The target is a SnoaL-like domain-containing protein from Actinomycetes.

Target sequence: MSTVERFRAAVEARDLAAFDELFSPDVRFFSPVKFTPFTGASAVRGLLAVLLRTFEEFQYVGQLAGEAAIDAGRQTESHLLIFRATVRGRQIHGIDLLQLGADGLVEEFTVMVRPLSAVTTLSEAVLAGLTAAETPQ

Starting minibinder sequence: MSKKERKEKERLAKKIEKALDKQEKKHKEGKYSHVSPSWLKKIRKIIEKFKKTKKASILALEYILGILQ

Predicted structure:
């Protein structure tokens, strides 16, 4: 299975361990709520754990593939996974942009969400999830 | 918790407090803030709890800072 097929399957199965083999160690995650990325596979896995618990009725409804520049400007294999979900009763339209390195690992992962009210609700729900899980690791 | 990790958490908490002050000032002056007053109160409680207990992940602190900027 391709990296993108494995990513999609991991999300649909809510299988956090499967992500451990998909991300570059230096992966950058661009969230819809802040401009600067979260960096590192460990940070991204922690965010995915919260995101998978936060999205309700999550469904991928399509995908596109092509080439596009990463933040640093290099063109790379790029995949858009188009999704629908709800968070606390708010309907969400979203995309997951996965951009792969030469080794086939995800180097950049960007989530974009609309509309503004859904972004706001998502931001609050994710913070609650992050703070509820605060135990010294 | 490592000394490096503690220093990073303290650095983030200071940045968060500055960002909170900025957004709270906008509200006092009647200016637009993308963060509601009730949300700012919740975030300030979280930071005050962190300062007492030291129980917050770097990920949560980075997320909070991102919301405020």
């Amino acid at each position: 299975m391709s990296t993108v097929e494995r990513f999609r399957a991991a999300v649909e199965a809510r299988d956090l361990a499967a992500f451990d083999e998909l991300f570059s160690p230096d992966v950058r995650f661009f969230s819809p709520v802040k401009f600067t990325p979260f960096t590192g596979a460990s940070a991204v896995r922690g965010l995915l754990a919260v995101l998978l618990r936060t999205f309700e009725e999550f469904q991928y409804v399509g995908q596109l593939a092509g080439e596009a520049a990463i933040d640093a400007g290099r063109q790379t294999e790029s995949h858009l996974l188009i999704f629908r979900a709800t968070v606390r009763g708010r309907q969400i339209h979203g995309i997951d942009l996965l951009q792969l390195g030469a080794d086939g690992l995800v180097e950049e992962f960007t989530v974009m969400v609309r509309p503004l009210s859904a972004v706001t609700t998502l931001s609050e729900a994710v913070l609650a999830g992050l703070t509820a899980a605060e135990t010294p690791q | 918790m490592s000394k490096k990790e503690r220093k990073e958490k303290e650095r983030l908490a200071k940045k968060i407090e500055k960002a909170l002050d900025k957004q709270e000032k906008k509200h006092k002056e009647g200016k637009y803030s993308h963060v509601s007053p009730s949300w700012l109160k919740k975030i300030r409680k979280i930071i005050e709890k962190f300062k007492k207990t030291k129980k917050a992940s770097i990920l949560a602190l980075e997320y909070i800072l991102g919301i405020l900027q």

All structures and binding outcomes described here are computer predictions, not measurements.

The first round changes binder lysine 55 to alanine. With this mutation in the sequence, affinity is predicted to be about unchanged. The lysine sits in a loop and only grazes target Glu134 and Pro136, while alanine makes no lasting contact, so the long side chain appears to contribute little. The starting design remains the reference, the best design so far and the one on which each round builds.

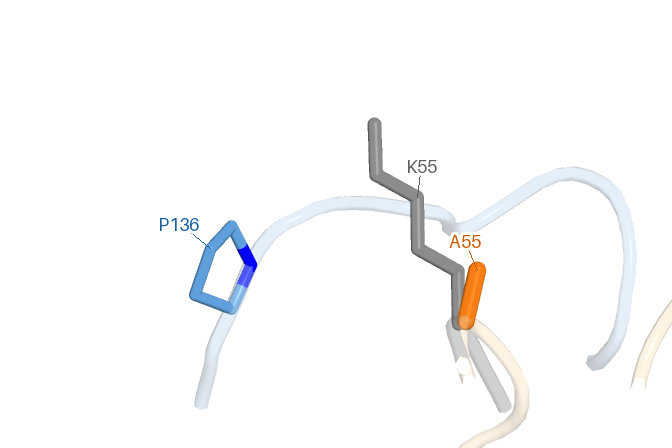
Lysine 55 to alanine beside target Pro136, with the old side chain in gray, the new one in orange and the target residue in blue. Throughout, dashed lines are the polar contacts of just the one model drawn; the text follows the consensus of the predictions, so the two can differ.

Round 2 changes tryptophan 39 to tyrosine in the binder's second helix. The predicted outcome is a large gain of affinity. Tryptophan rests against target Glu124 and Leu127. Tyrosine keeps both contacts, adds packing against target Ser123, and hydrogen bonds to both the side chain and the backbone of that serine. The advantage plausibly comes from retaining an aromatic face while placing a hydroxyl within reach of polar partners. Tyr39 is carried forward in the new reference.

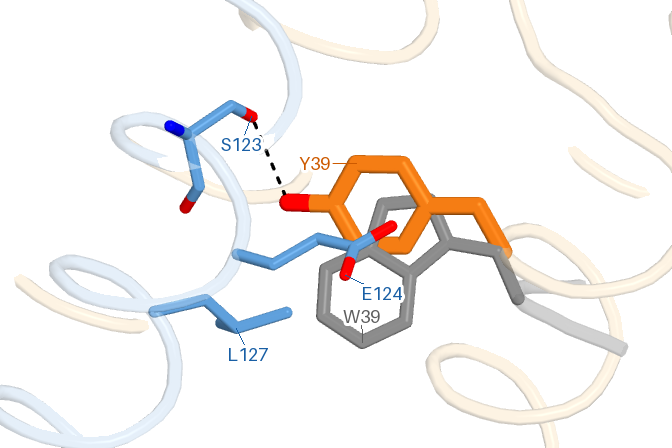
Tryptophan 39 to tyrosine, with target Ser123, Glu124 and Leu127.

Round 3 pairs alanine 56 to asparagine with isoleucine 67 to asparagine. This variant will presumably bind much more weakly than the reference. Both positions keep their glancing contacts, loop residue 56 with target Glu134 and third-helix residue 67 with target Val33, Lys34 and Ser123. Elsewhere, binder Tyr39 loses its packing and both hydrogen bonds to Ser123, which gains a bond to binder Tyr63. That rearrangement may explain the loss, though it cannot be assigned to either mutation. Neither is kept.

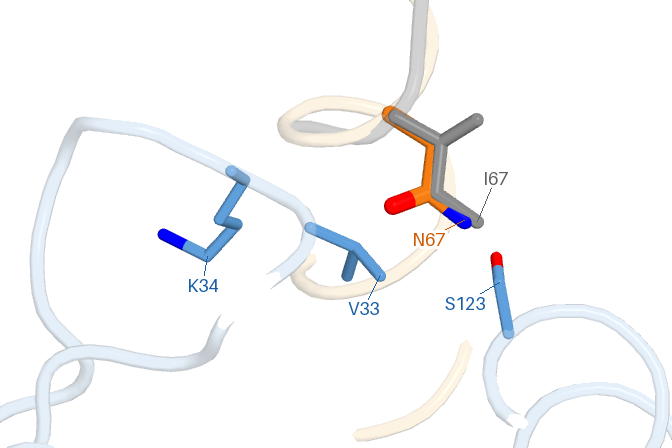
Isoleucine 67 to asparagine, with target Val33, Lys34 and Ser123.

Round 4 changes the same positions, alanine 56 to leucine and isoleucine 67 to valine. The modelled interface is likely better than that of the reference. Leu56 settles against target Thr131, where alanine only brushed Glu134, and Val67 packs against target Val33, which isoleucine hardly met. Closer nonpolar contact at both ends of the site is a reasonable explanation, although the two contributions are not separated. Both mutations join Tyr39 in the reference.

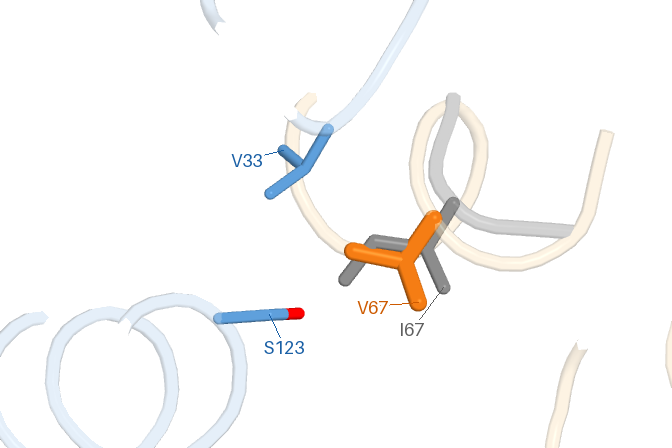
Isoleucine 67 to valine, with target Val33 and Ser123.

Round 5 changes proline 37 to leucine in the second helix. Predicted affinity probably stays level with the reference. Neither residue holds a contact with the target, so the added hydrophobic surface apparently finds no partner. Pro37 stays.

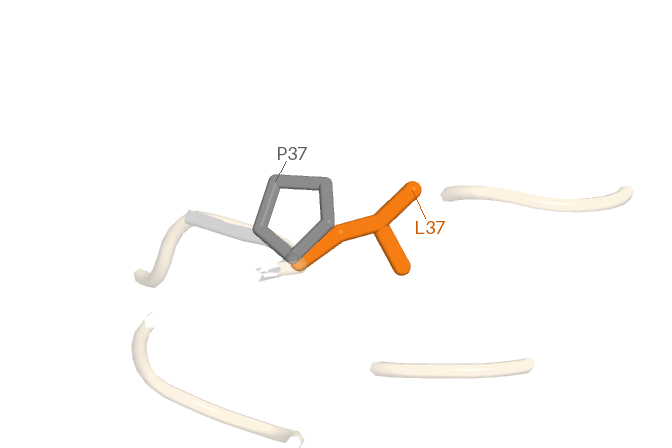
Proline 37 to leucine, with no target residue near enough to be drawn.

Round 6 changes leucine 59 to lysine in the third helix. For this mutation, computed binding is far lower. Leucine lies among target Phe38, Gly46, Leu47 and Leu130. Lysine keeps only Phe38 of these and picks up Ala43. This nonpolar patch offers nothing to compensate a buried charge, which may be why lysine fails to take up the leucine's place. Leu59 is retained.

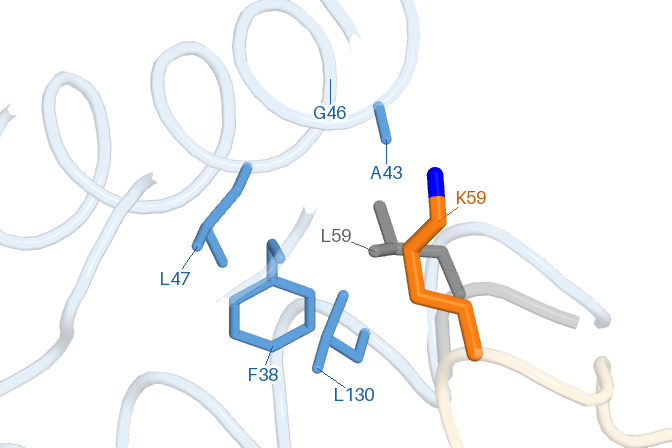
Leucine 59 to lysine, with target Phe38, Ala43, Gly46, Leu47 and Leu130.

Round 7 combines isoleucine 46 to tyrosine with leucine 56 to tyrosine. Once both are in place, affinity is expected to be much the same. Residue 46, in the second helix, still lies against target Leu127 and Thr131, and residue 56 still meets Thr131. There seems to be room for the rings, but they reach no new partners, and the reference is unchanged.

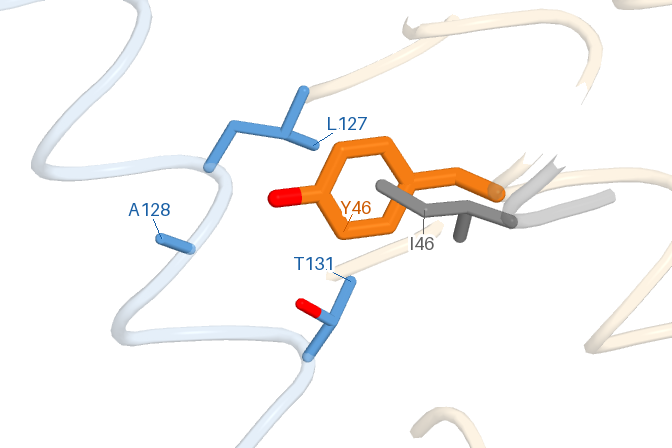
Isoleucine 46 to tyrosine, with target Leu127, Ala128 and Thr131.

Round 8 changes glutamine 69 to glutamate at the binder's C terminus. The prediction is no appreciable change in affinity. Neither side chain engages the target, so the new charge presumably faces solvent. The mutation is not carried forward.

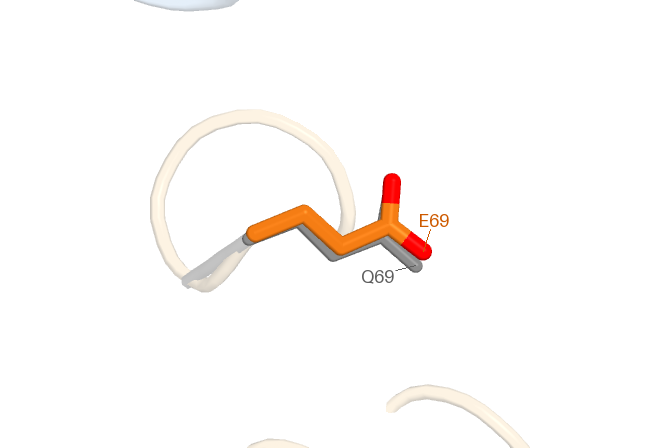
Glutamine 69 to glutamate, with no target residue near enough to be drawn.

Round 9 brings lysine 49 to asparagine together with tyrosine 63 to glutamine. The variant is expected to show far weaker binding than the reference. Position 49, in the second helix, has no stable target contact in either form. Tyr63, in the third, spreads across target Val33, Phe38, Val126, Leu127 and Leu130 and hydrogen bonds to the backbone of Ser123, whereas glutamine reaches only Leu130. The contacts point to the missing ring as the cause, though the pairing leaves that unproven. Both mutations are dropped.

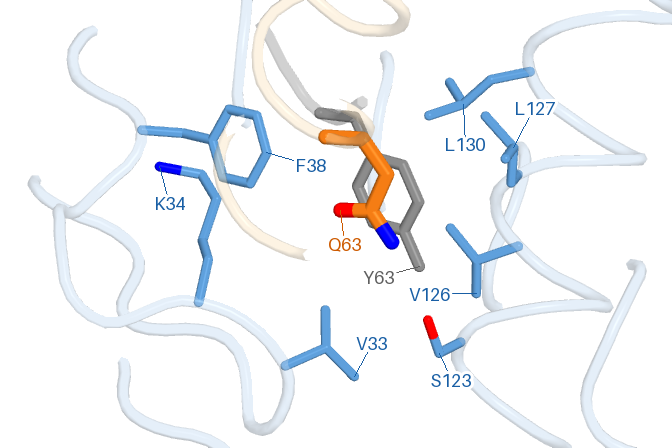
Tyrosine 63 to glutamine, with target Val33, Phe38, Ser123, Val126, Leu127 and Leu130.

Round 10 changes tyrosine 39 to phenylalanine and tyrosine 63 to histidine. The computed interface is likely worse than that of the reference. Phe39 preserves the packing but, having no hydroxyl, gives up both hydrogen bonds to target Ser123. His63 keeps the bond to the Ser123 backbone and lies along that target helix, but its smaller ring misses target Val33 and Phe38. The salt bridge from binder Lys42 to target Glu124 also disappears, as does the contact of binder Leu59 with target Leu130. Either mutation could contribute, and both tyrosines stay.

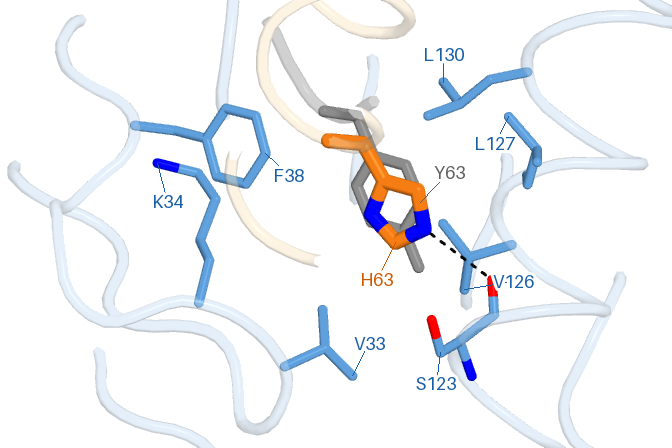
Tyrosine 63 to histidine, with target Val33, Phe38, Ser123, Val126, Leu127 and Leu130.

Round 11 changes serine 36 to proline in the loop before the second helix. Modelled affinity probably remains level with the reference. Serine has no persistent contact, and proline merely skims target Thr120, apparently too lightly to matter. Ser36 is kept.

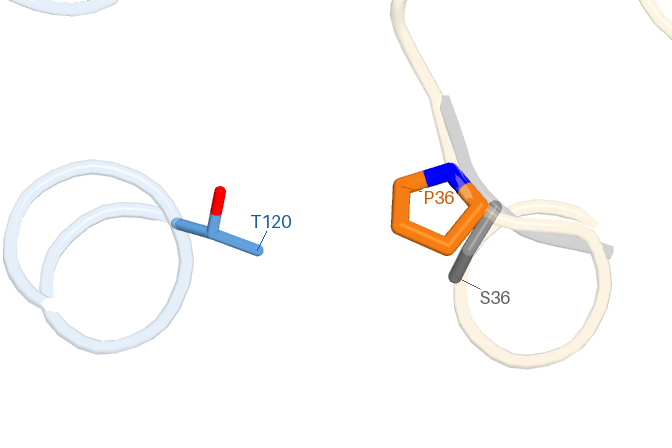
Serine 36 to proline, with target Thr120.

Round 12 changes tyrosine 63 to methionine. Predicted binding to the target is lower. Methionine covers much of the same surface, meeting target Phe38, Ser123, Val126, Leu127 and Leu130, but it loses Val33 and the hydrogen bond to the Ser123 backbone. A flexible nonpolar chain thus seems to replace only part of what tyrosine supplies. The reference stands.

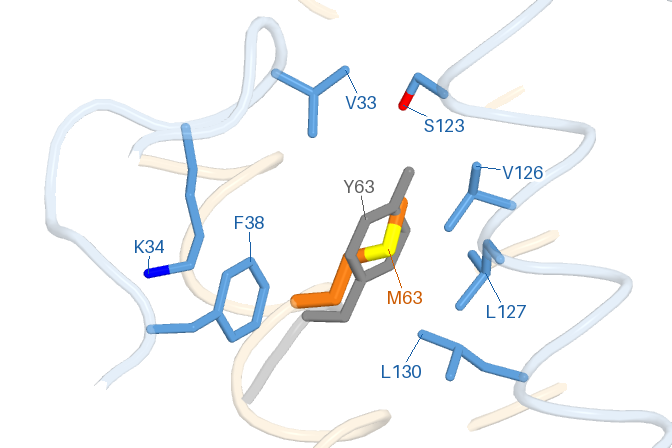
Tyrosine 63 to methionine, with target Val33, Phe38, Ser123, Val126, Leu127 and Leu130.

Round 13 changes isoleucine 64 to phenylalanine in the third helix. With this mutation present, affinity is predicted to be much lower. Both side chains rest on target Leu127, and in the variant binder Ile43 does too, so the contacts do not explain the loss. One possibility is that the rigid ring crowds the space between the binder's helices. Ile64 is retained.

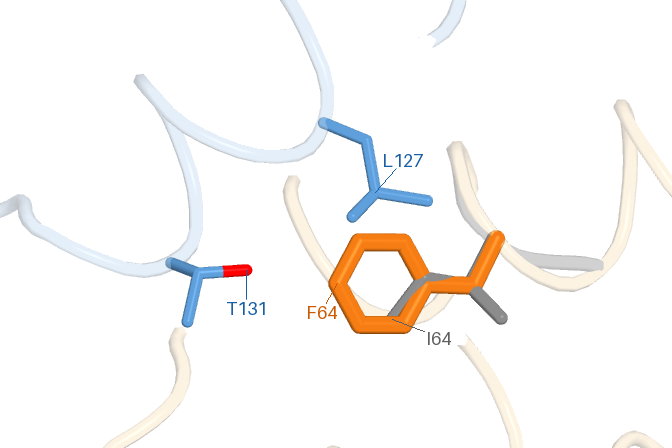
Isoleucine 64 to phenylalanine, with target Leu127 and Thr131.

Round 14 changes leucine 56 to valine. The predicted outcome is essentially no change in affinity. The shorter side chain loses the leucine's contact with target Thr131, which therefore looks dispensable. This hints that Val67 matters more in round 4, although that mutation is never tested alone. Leu56 remains in the reference.

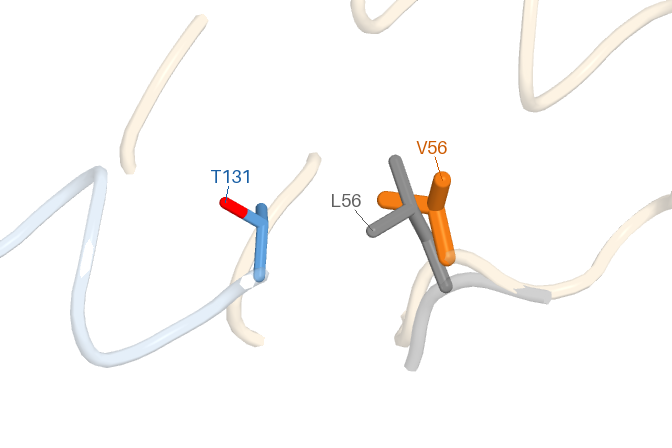
Leucine 56 to valine, with target Thr131.

Round 15 changes leucine 59 to phenylalanine. The variant is expected to bind far more weakly than the reference. Like lysine earlier, phenylalanine meets target Phe38 and Ala43 while losing Gly46, Leu47 and Leu130. Since a charged chain and a nonpolar ring lose the same contacts, hydrophobicity alone appears insufficient, and the site probably selects for leucine's size and branched shape. The mutation is discarded.

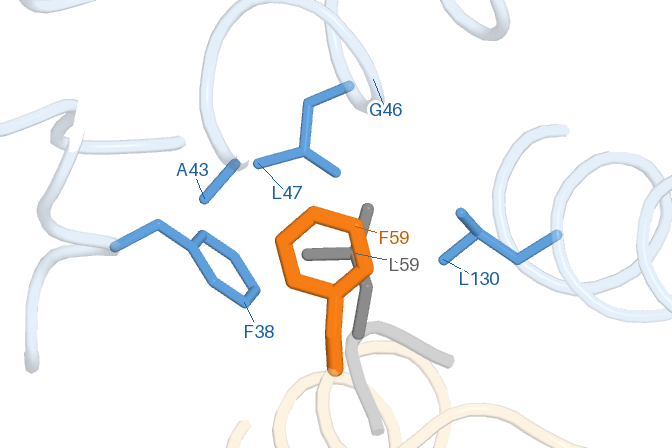
Leucine 59 to phenylalanine, with target Phe38, Ala43, Gly46, Leu47 and Leu130.

Round 16 changes glycine 66 to glutamate and valine 67 to glutamine, near the end of the third helix. The modelled interface is likely poorer than that of the reference. Glycine only grazes target Val33 and Lys34. Glu66 packs against target Lys34 and Thr36, forms a salt bridge with the lysine, and hydrogen bonds to the Thr36 side chain and the backbones of Phe35 and Thr36. Gln67 trades packing against Val33 for hydrogen bonds to its backbone and to target Ser123.

The effects spread to other binder residues. Tyr63 gains contact with Lys34 and a further bond to Ser123, while Tyr39 loses its packing and backbone bond to that serine, and Leu59 leaves target Gly46. Polar groups must shed water to pair up, and the new bonds may not repay that cost along with the disturbance of Tyr39. Neither mutation is kept.

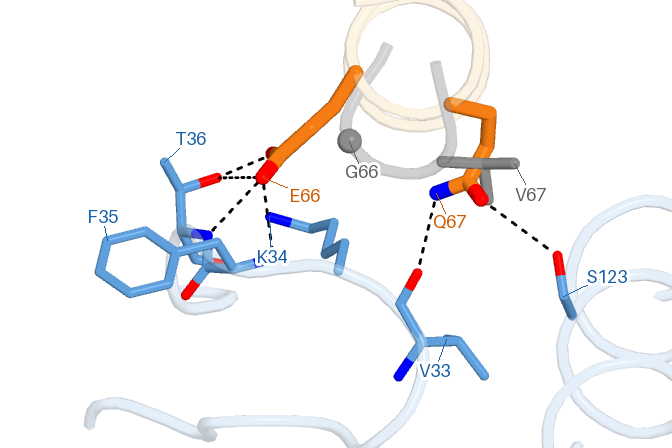
Glycine 66 to glutamate and valine 67 to glutamine, with target Val33, Lys34, Phe35, Thr36 and Ser123.

Round 17 changes tyrosine 63 to glutamate. Computed affinity probably sinks far below the reference. Of the tyrosine's broad packing, only target Leu130 remains, and the bond to the Ser123 backbone is gone. A new contact between binder Leu56 and target Glu134 does not compensate. Together with the glutamine and methionine variants, this suggests that the surface needs nonpolar cover, which a carboxylate cannot give. Tyr63 stays.

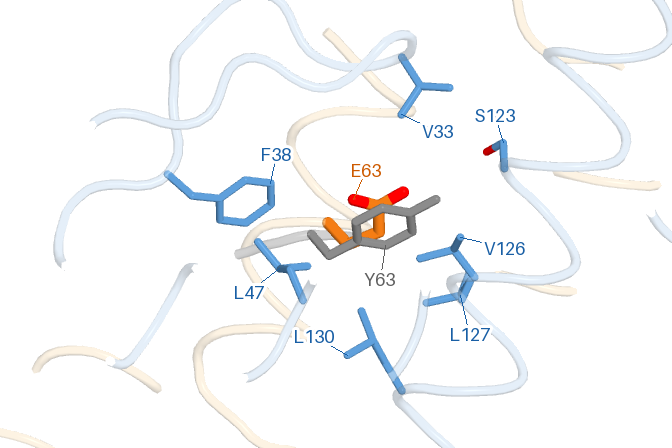
Tyrosine 63 to glutamate, with target Val33, Phe38, Leu47, Ser123, Val126, Leu127 and Leu130.

Round 18 changes tyrosine 39 to glutamate. For this mutation, modelled binding is lower. Glutamate loses the tyrosine's interactions with target Ser123 and Leu127 and lies against target Glu124, bringing two negative charges together. Binder Lys42 also loses its salt bridge to Glu124. Repulsion and lost contacts probably both contribute, and Tyr39 is retained.

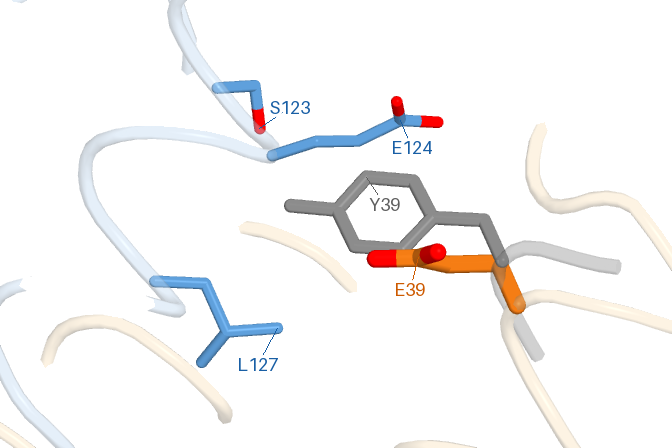
Tyrosine 39 to glutamate, with target Ser123, Glu124 and Leu127.

Round 19 pairs lysine 55 to histidine with alanine 60 to methionine. Once both are in the sequence, affinity is predicted to be far lower. Residue 55 stays peripheral, brushing target Glu134 and now Pro136. Ala60, in the third helix, meets only target Leu130, whereas methionine also reaches Leu127 and Thr131. At the same time, binder Ile46 and Leu56 lose Thr131, and binder Leu59 loses Leu130. The bulkier residue may wedge its neighbours away from the target, though its effect is not isolated. Both mutations are dropped.

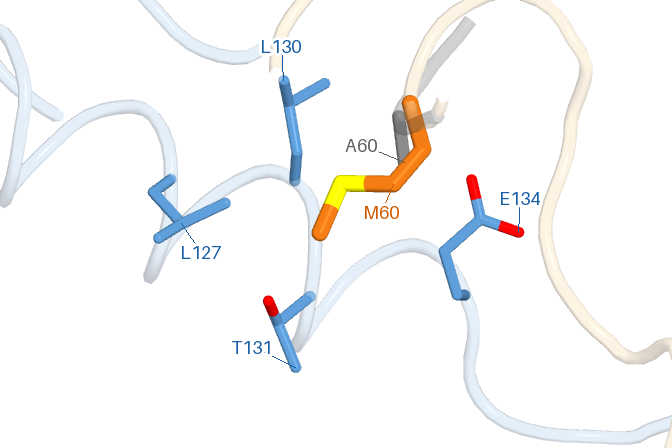
Alanine 60 to methionine, with target Leu127, Leu130, Thr131 and Glu134.

The best design overall is the reference set in round 4, carrying tryptophan 39 to tyrosine, alanine 56 to leucine and isoleucine 67 to valine. Its interface is modelled with confidence, and it is predicted to bind far better than the starting design.

Final sequence: MSKKERKEKERLAKKIEKALDKQEKKHKEGKYSHVSPSYLKKIRKIIEKFKKTKKLSILALEYILGVLQ

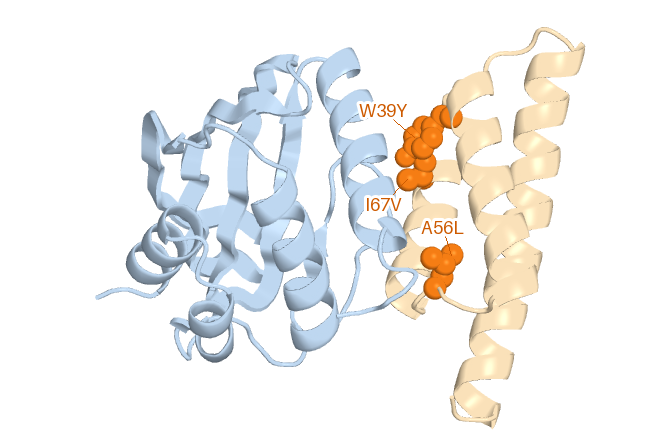
The final complex, with the target in pale blue, the binder in pale orange and the side chains that differ from the start as orange spheres.

Against this target, the predictions favor a close nonpolar fit over Val33, Phe38, Leu47, Val126, Leu127 and Leu130, secured by hydrogen bonds to Ser123. Three binder positions appear to carry the interface. Position 39 does best with tyrosine, whose ring packs while its hydroxyl can reach the serine. Position 63 also favors tyrosine, which spans the hydrophobic surface and bonds to the serine's backbone. Position 59 favors leucine over both a charged chain and an aromatic ring.

Around them, the preferred binder keeps compact aliphatic residues at Ala60, Ile64 and Val67, with Lys42 paired to target Glu124. Binder positions 46 and 56 tolerate some variation in size, and single mutations at 36, 37, 55 and 69 make little difference. The predictions argue against extra bulk at 59, 64 and probably 60, against glutamate at 39 or 63, and against polar additions around 66 and 67 that loosen the hold of binder Tyr39 on target Ser123, even when they bring hydrogen bonds of their own.